The target is a thioesterase domain-containing protein; thioesterases are enzymes that cut thioester bonds. The sequence used here may be a single domain of it.

Target sequence: MSTLAIESEFCLDQGFELVDHGEGWTTLACYVRARHANRHGNAHGGLLAALLDTSMGMAVRTSGRVDNLGTASLTVNYLKPARGRIAVHARVRRCGRTLAFCEAEARNGDDDVVATASAVFAVAPGAV

The site is mostly a strand surface, and its character changes from place to place. W25, A87, A90 and A104 offer nonpolar surface, while R85, R91 and R107 bring positive charge and E103 and E105 negative charge. Beside the strands lies a loop, N108 to D111, which ends in two acidic residues. A binder therefore has to cover greasy patches and answer charges within a small area.

The binder is a nanobody, a single antibody domain that touches its target through three loops, CDR1, CDR2 and CDR3. Residues are counted straight along each chain shown.

Starting binder: QVKLQQSGGGLVQPGGSLRLSCAASESLHGFYKMGWYRQAPGNQRELVATIISAVGIKYADSVKGRFTISRDNAKNTVYLQMNNLEPGDTAVYYCNLKIGYVFEPRKDYWGQGTQVTVSS

Co-folded model of the target and the binder:
Amino acid sequence: MSTLAIESEFCLDQGFELVDHGEGWTTLACYVRARHANRHGNAHGGLLAALLDTSMGMAVRTSGRVDNLGTASLTVNYLKPARGRIAVHARVRRCGRTLAFCEAEARNGDDDVVATASAVFAVAPGAV
Amino acid sequence: QVKLQQSGGGLVQPGGSLRLSCAASESLHGFYKMGWYRQAPGNQRELVATIISAVGIKYADSVKGRFTISRDNAKNTVYLQMNNLEPGDTAVYYCNLKIGYVFEPRKDYWGQGTQVTVSS
Repeated sequence: MSTLAIESEFCLDQGFELVDHGEGWTTLACYVRARHANRHGNAHGGLLAALLDTSMGMAVRTSGRVDNLGTASLTVNYLKPARGRIAVHARVRRCGRTLAFCEAEARNGDDDVVATASAVFAVAPGAV
Repeated sequence: QVKLQQSGGGLVQPGGSLRLSCAASESLHGFYKMGWYRQAPGNQRELVATIISAVGIKYADSVKGRFTISRDNAKNTVYLQMNNLEPGDTAVYYCNLKIGYVFEPRKDYWGQGTQVTVSS
């Protein structure tokens, strides 16, 4: 009964799902469709980047202690082609008053890591 | 340190059913792969069924359609429902968990083992 939800129309249009979450972490998923794919049928790097970024950004929001003001930096390493259902687990490594630092991994249905990411988010103290 | 506590098992006639349980001592966070392997005397341990968190479930061919793996998140427990048991299913069944935080090697945890015996 969390108020955490995917709100961006962009993310919803891609079919991003919030699968589970807890304090300082999220798990999101997306099924790679033809519209997400490059010429070889694998997920576009931008799709994976968006999924990773969204997962980490939502992990920042799980504390209720800060507002996430947006991504300041995102680094993604693409390790394997991605197809089918892809899940991302993201966690907050450190959250200060103005910056939050996060990490994430993406895995496919064979439990292979297909991408990894780190990100920094600008944050502000939350009203509640 | 996660501990896995198995329950269930026992002696059953061919065609019968059993339900195995495996409870984790902590909530499962991050990517995890959890399920059962089995080992009969003189054989190597083999995969039976596993849940790969958020992405899916895999079964050994020999148990498809007869065994069902599921998870109760509130209890941090996975279950293996075994139907239409055959003598070839006789083995010690071990619960296995691979889990870890992002960017860390996942650690392997094993339950104590549960004997399943199918005989007429």

In the starting model, CDR3 of the binder lay along the target's strands. Its V102 sat against H89, R91, E103, A104 and E105, with a backbone hydrogen bond to R91. Next to it, F103 covered E103, E105 and T116, and E104 formed a salt bridge with R91. R106 paired with D111, although it also sat near the like-charged R107. CDR1 supplied H29 against W25 and F31 across A87 to H89, E105 and R107. CDR2 supplied I52 against D111, V55 over A87, N108 and G109, and K58 in a salt bridge with D110.

All structures here are modelled, and every outcome rests on computed interface scores, not on measured binding. Each variant is compared with the baseline, meaning the best design so far.

### G30R and E104P

This variant changed G30 in CDR1 to arginine and E104 in CDR3 to proline. Predicted binding was reduced, so the starting design remained the baseline. G30 had made a backbone hydrogen bond to the target's H89, and E104 a salt bridge with R91. The model could not place either new residue reliably. Proline carries no charge, so the loss of the pairing with R91 may have contributed, but the two changes cannot be separated.

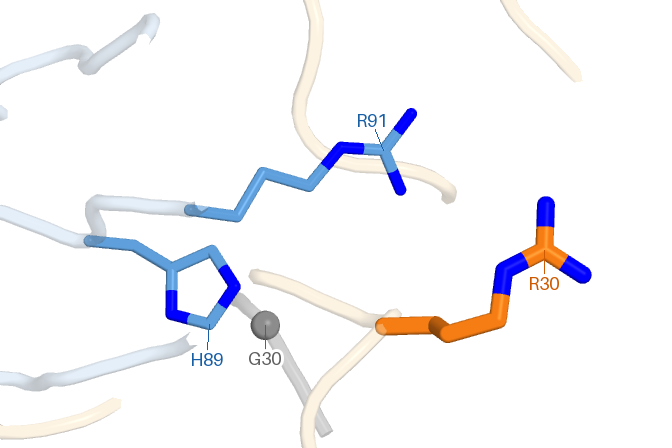
The G30R change near target residues H89 and R91, with the old side chain in gray, the new one in orange and the target's residues in blue. Each close-up shows one of several predicted models, with close polar atoms joined by dashes; the text follows the consensus of the predictions, so the two can differ.

### V55H and V102F

Here two valines were replaced, V55 in CDR2 by histidine and V102 in CDR3 by phenylalanine. The model rated the pair less likely to bind, and the baseline stood. V55 had rested on A87, N108 and G109, while V102 was surrounded by five target residues. Neither replacement had a dependable position in the new model. Phenylalanine is much larger than valine and may not have fitted so enclosed a spot, though histidine could equally be to blame.

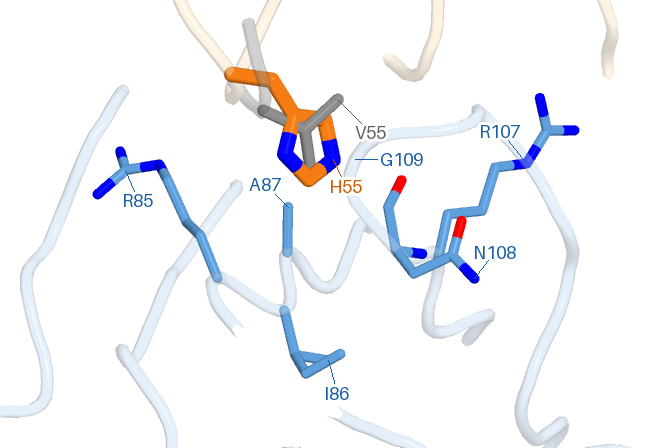
The V55H change beside target residues R85, I86, A87, R107, N108 and G109.

### G30P

G30 was changed again, this time alone and to proline. The change was expected to hurt binding badly, and it was not kept. Glycine's backbone had bonded to H89, and the variant's model offered no trustworthy replacement for that contact. Glycine has no side chain, so the added bulk of a ring may have crowded this part of CDR1.

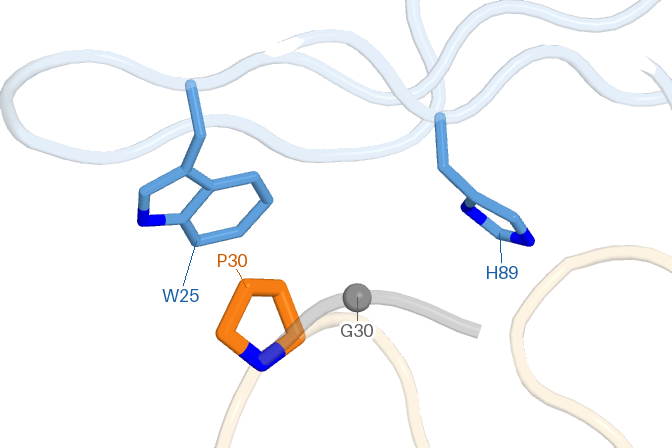
The G30P change beside target residues W25 and H89.

### S53V

S53 in CDR2 became valine. Predicted binding improved, and S53V was carried forward into a new baseline. The serine had made no lasting contact with the target, and V53 itself only grazed A87 and H89. More changed around it: A54 now sat against V19, V55 gained a backbone hydrogen bond to R85, and V102 reached A90, while F31 lost its contact with E105. A nonpolar side chain probably suits the edge of this alanine-containing patch better than a polar one.

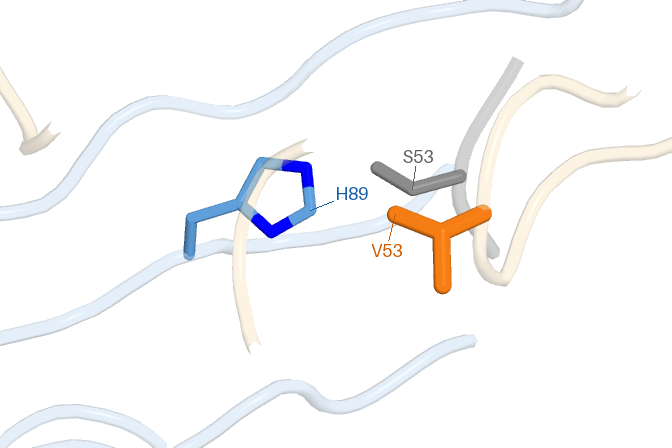
The S53V change near target residue H89.

### A54W and Y101T

This variant put tryptophan at A54 in CDR2 and threonine at Y101 in CDR3. Predicted binding was essentially unchanged, and the baseline was kept. W54 held on to V19 and the backbone hydrogen bond to R85, and its larger surface also covered D20 and T27. T101 touched E105, whereas Y101 had lain against R91. Elsewhere, V55 lost its backbone hydrogen bond to R85 and K33 its contact with D111. Gains and losses may simply have cancelled, so neither change can be judged alone.

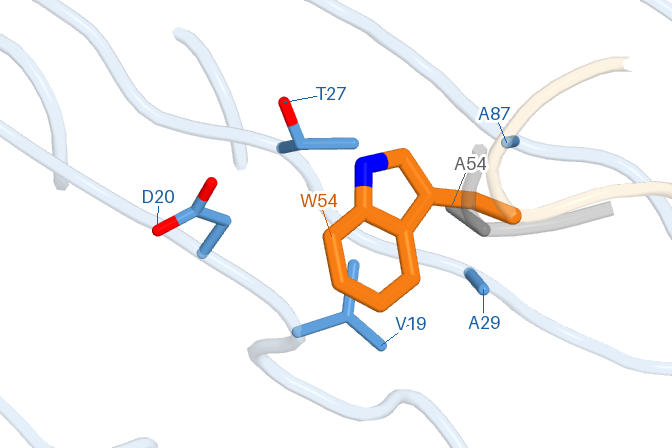
The A54W change among target residues V19, D20, T27, A29 and A87.

### F31S and R106W

F31 in CDR1 was changed to serine and R106 in CDR3 to tryptophan. The model made this variant far less likely to bind, and the baseline stayed in place. F31 had been in contact with H89, and R106 had held a salt bridge with D111 despite its closeness to R107. No reliable position emerged for either new side chain. Tryptophan is uncharged and cannot replace the pairing with D111, a likely part of the loss, but F31S was changed at the same time.

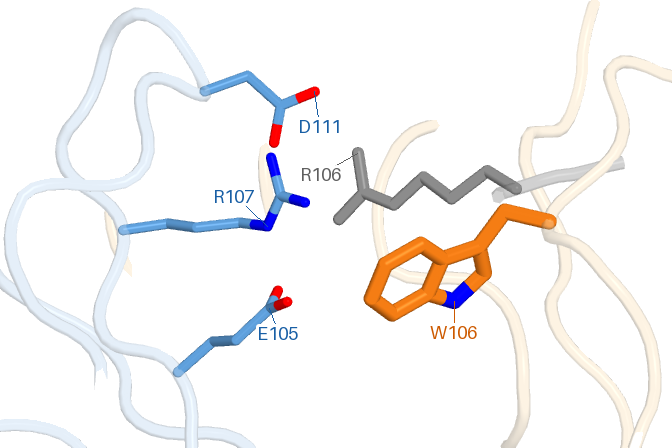
The R106W change, laid onto the earlier design's pose, near target residues E105, R107 and D111.

### V55I

V55 in CDR2 was swapped for isoleucine, a close relative that is slightly larger. Predicted binding came out about the same, so the baseline did not move. I55 kept A87, N108 and G109 and added R85 and I86, but the backbone hydrogen bond to R85 disappeared. F31 regained E105, while V102 let go of A90. Since both side chains are nonpolar and similar in size, a near-tie is unsurprising.

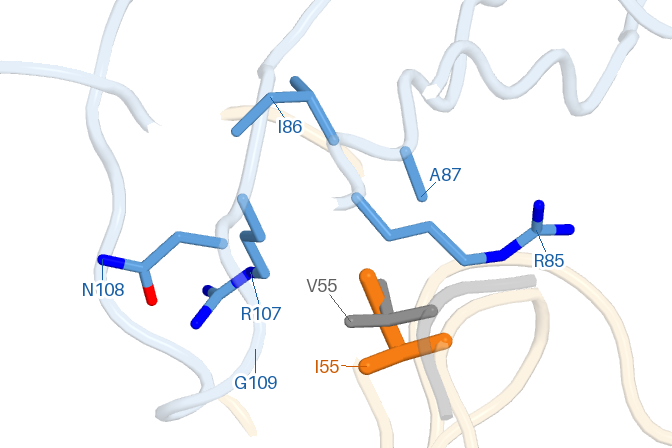
The V55I change beside target residues R85, I86, A87, R107, N108 and G109.

### G30F and Y101L

Phenylalanine replaced G30, and leucine replaced Y101. Predicted binding was sharply reduced, and neither change was adopted. In the baseline, G30 lay lightly against D20, W25, T27 and H89, and Y101 sat on R91. The model gave no firm placement for F30 or L101. A large aromatic side chain may have been too much for the tight spot around G30, but this pair does not show what Y101L does by itself.

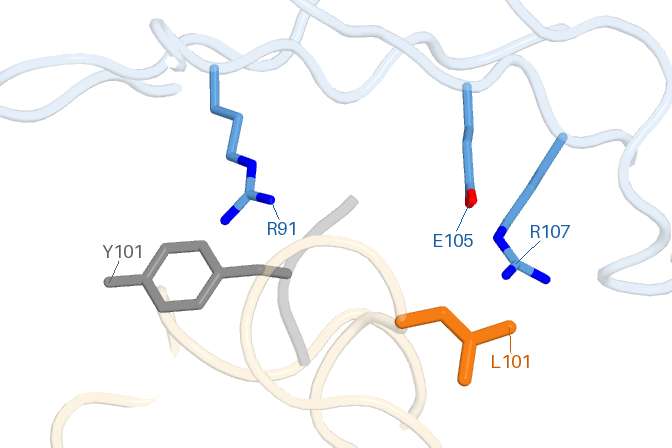
The Y101L change, laid onto the earlier design's pose, near target residues R91, E105 and R107.

### I52L

I52 in CDR2 became leucine, which has the same number of atoms in a different shape. Predicted binding was practically unchanged, and the baseline was retained. Both residues lay against D111. A few neighbouring contacts were lost, including V55 with N108, V102 with A90 and the backbone hydrogen bond from F103 to E105. The equal size and greasiness of the two side chains probably explain the similar result.

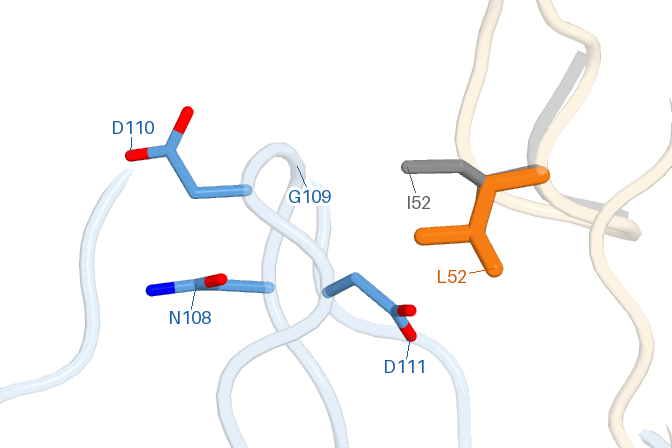
The I52L change near target residues N108, G109, D110 and D111.

### G30R and E104Y

Arginine returned at G30, now with tyrosine at E104. Predicted binding was reduced, leaving the baseline as it was. R30 found no lasting contact. Y104 did stay on R91, with a hydrogen bond in place of the salt bridge. Y32 gained R107 and D111, but F31 lost H89 and V55 lost its backbone hydrogen bond to R85. A neutral tyrosine probably answers arginine's charge less well than glutamate, although R30 may share the blame.

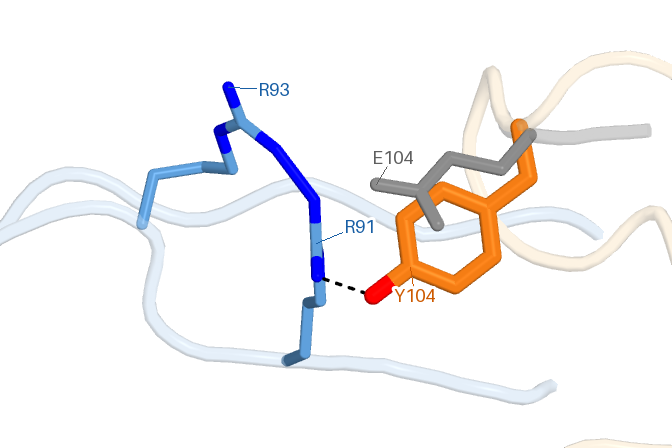
The E104Y change near target residues R91 and R93.

### I52T and A54G

Two CDR2 side chains were trimmed: I52 to threonine and A54 to glycine. The pair was expected to hurt binding, and the baseline held. T52 lost the contact with D111 that both isoleucine and leucine had made. G54 kept the backbone hydrogen bond to R85 but no longer touched V19. Less nonpolar surface on the target is the likeliest reason, with the share of each change unknown.

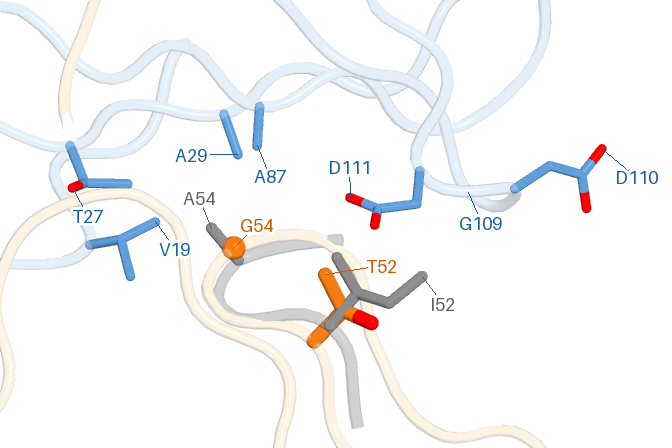
The I52T and A54G changes near target residues V19, T27, A29, A87, G109, D110 and D111.

### H29F and A54I

H29 in CDR1 was changed to phenylalanine and A54 in CDR2 to isoleucine. By the model, this variant was much less likely to bind, and it was set aside. H29 had covered W25, while A54 had touched V19 and made its backbone hydrogen bond to R85. Neither new residue could be placed with confidence. The contacts do not explain so large a drop: a far bulkier tryptophan had been tolerated at position 54 in an earlier pair.

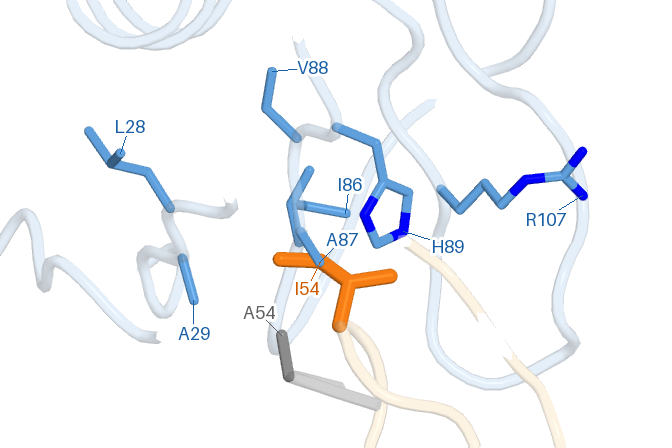
The A54I change, laid onto the earlier design's pose, near target residues L28, A29, I86, A87, V88, H89 and R107.

### V102N

V102 at the centre of CDR3 was changed, on its own, to asparagine. Predicted binding fell heavily, and the baseline was unaffected. The valine had touched H89, A90, R91, E103, A104 and E105. N102 kept only E105 from that set, with a backbone hydrogen bond to it, and added T116. The whole binder shifted, so that Y101 and F103 moved onto H89 while F31 left it. Polar asparagine is probably a poor substitute for valine in a spot this enclosed.

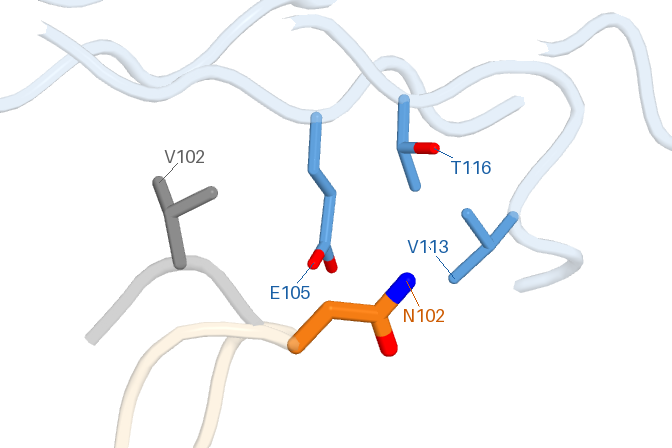
The V102N change near target residues E105, V113 and T116, with the old binder laid onto the new pose.

### G30N and Y101F

This pair placed asparagine at G30 and phenylalanine at Y101. It was expected to hurt binding severely, and the baseline remained. G30 had made only light contacts with D20, W25, T27 and H89, and Y101 had rested on R91. The variant's model was too uncertain to show what replaced them. Even a mid-sized side chain may be too large at position 30, though the loss of tyrosine's hydroxyl group cannot be ruled out.

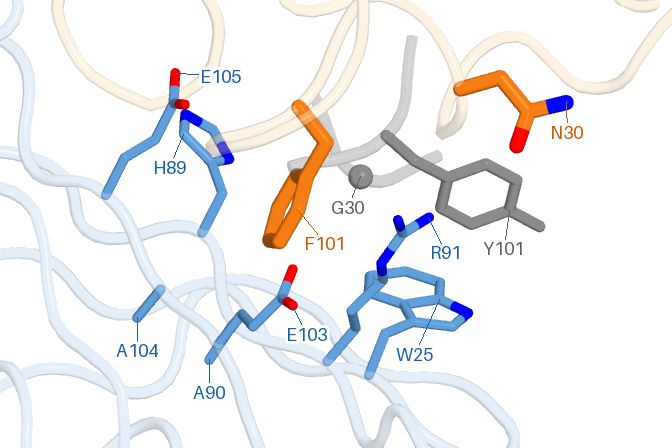
The G30N and Y101F changes near target residues W25, H89, A90, R91, E103, A104 and E105.

### K33T and Y101L

K33 in CDR1 became threonine, and Y101 became leucine once more. Predicted binding improved, and both changes entered the new baseline. K33 had lain against D111, which T33 only brushed. L101 moved from R91 to W25, where a nonpolar side chain is a reasonable match. G30 gained a backbone hydrogen bond to D20, yet K58 lost its salt bridge with D110 and V55 its backbone hydrogen bond to R85. The contacts explain the gain only in part, and they do not show which change mattered more.

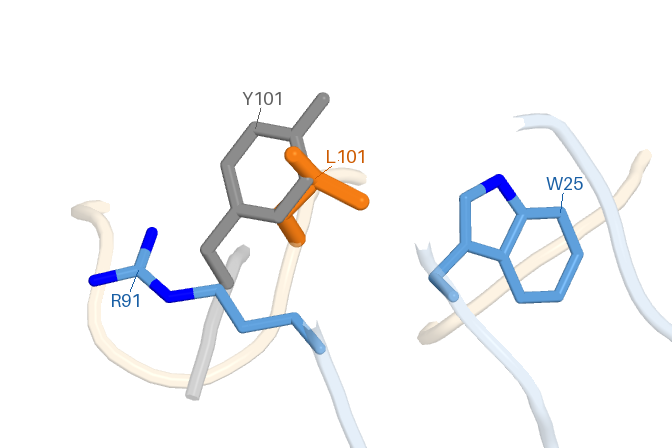
The Y101L change between target residues W25 and R91.

### F31Q and T33N

Two CDR1 positions changed together, F31 to glutamine and T33 to asparagine. The model favored the result: predicted binding improved again, and both changes joined the baseline. Q31 kept phenylalanine's contacts with H89 and R107 and added a hydrogen bond to R107. N33 formed a hydrogen bond to D111, which threonine had barely reached. V102 also regained its backbone hydrogen bond to R91. Polar side chains probably suit these charged neighbours, but the two changes were not tested apart.

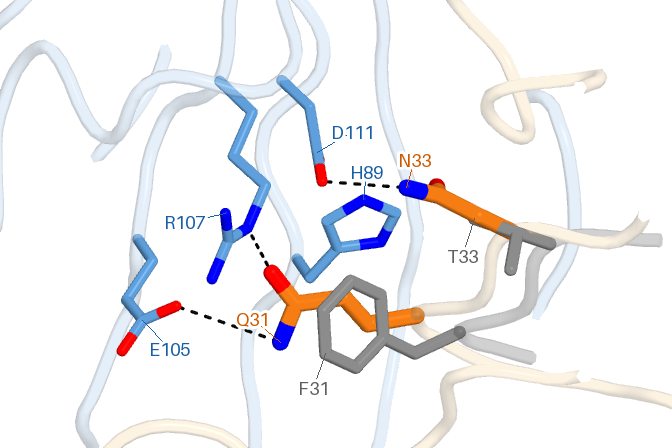
The F31Q and T33N changes near target residues H89, E105, R107 and D111.

### V102M

V102 was changed alone once more, to methionine. Predicted binding was greatly reduced, and valine was retained. M102 still touched H89, A90, R91, A104 and E105, but it lost E103 and the backbone hydrogen bond to R91. Around it, L101 came away from R91 and E104 lost its salt bridge there, while K58 recovered its own with D110. Methionine is nonpolar too, so its greater length is the likelier problem.

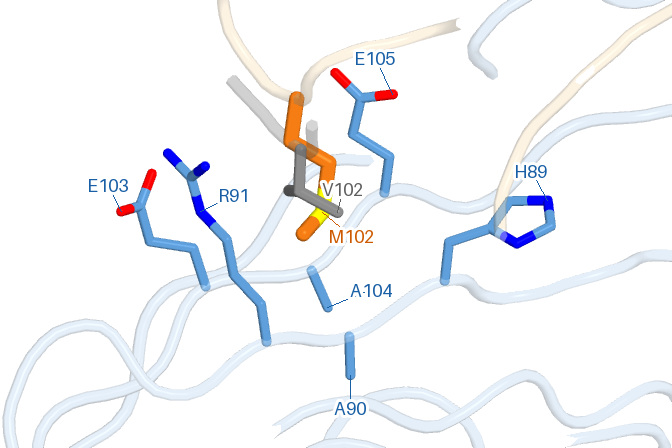
The V102M change near target residues H89, A90, R91, E103, A104 and E105.

### V55I on the newer baseline

Isoleucine was placed at V55 again, now alongside the changes gathered since. This time predicted binding was reduced, and V55 stayed. I55 touched R85, I86, A87, N108 and G109 and made a backbone hydrogen bond to R85, whereas V55 touched only A87. More contacts came with a worse prediction, and nothing in them explains why.

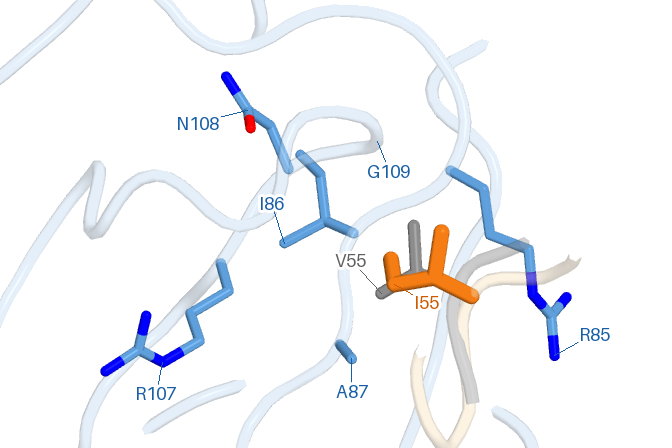
The V55I change in the newer baseline, beside target residues R85, I86, A87, R107, N108 and G109.

### The best design and what this target wants

The best design overall was the variant with F31Q and T33N. Relative to the start it carries F31Q, K33N, S53V and Y101L, and its predicted binding is far better, with moderate confidence in the modelled interface.

Final binder: QVKLQQSGGGLVQPGGSLRLSCAASESLHGQYNMGWYRQAPGNQRELVATIIVAVGIKYADSVKGRFTISRDNAKNTVYLQMNNLEPGDTAVYYCNLKIGLVFEPRKDYWGQGTQVTVSS

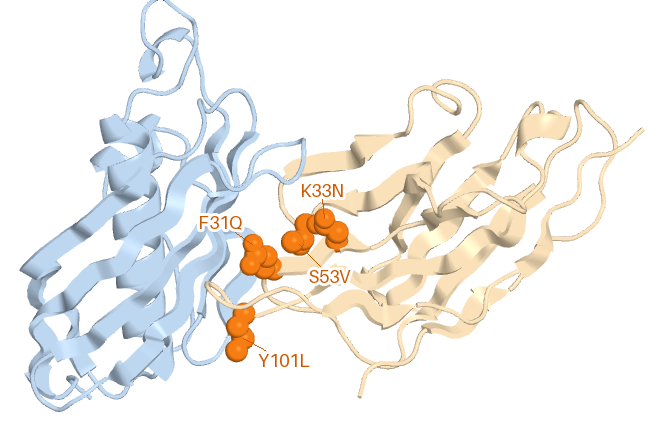
The whole final complex, with the target in pale blue, the binder in pale orange and the side chains that differ from the start as orange spheres.

The predictions favor a CDR3 centred on a compact, nonpolar residue. V102 carries that role against H89, A90, R91, E103, A104 and E105, and both polar asparagine and longer methionine were strongly disfavored when tested alone. Beside it, F103 covers E103, E105 and T116, but it was never varied. An acidic residue at 104 suits R91, and a basic one at 106 suits D111; replacements at both scored worse, though always alongside another change.

In CDR1, position 30 is best left as glycine. Proline alone was strongly disfavored, and every pair with arginine, phenylalanine or asparagine there also did worse. Polar side chains at 31 and 33 look well matched to R107 and D111, with the caution that Q31 and N33 arrived together.

In CDR2, the predictions favor nonpolar side chains of modest size. Valine at 53 helped by itself, and isoleucine or leucine at 52 served equally well against D111. Valine at 55 was matched or beat isoleucine, depending on the baseline. Position 54 is less settled, since its changes always came in pairs. Leucine at 101 belongs to the best design, but it also appeared in a poor pair with G30F, so its value alone remains open.

Above all, the predictions advise against adding bulk at G30, putting a polar or longer side chain at V102, or giving up the charges that face R91 and D111.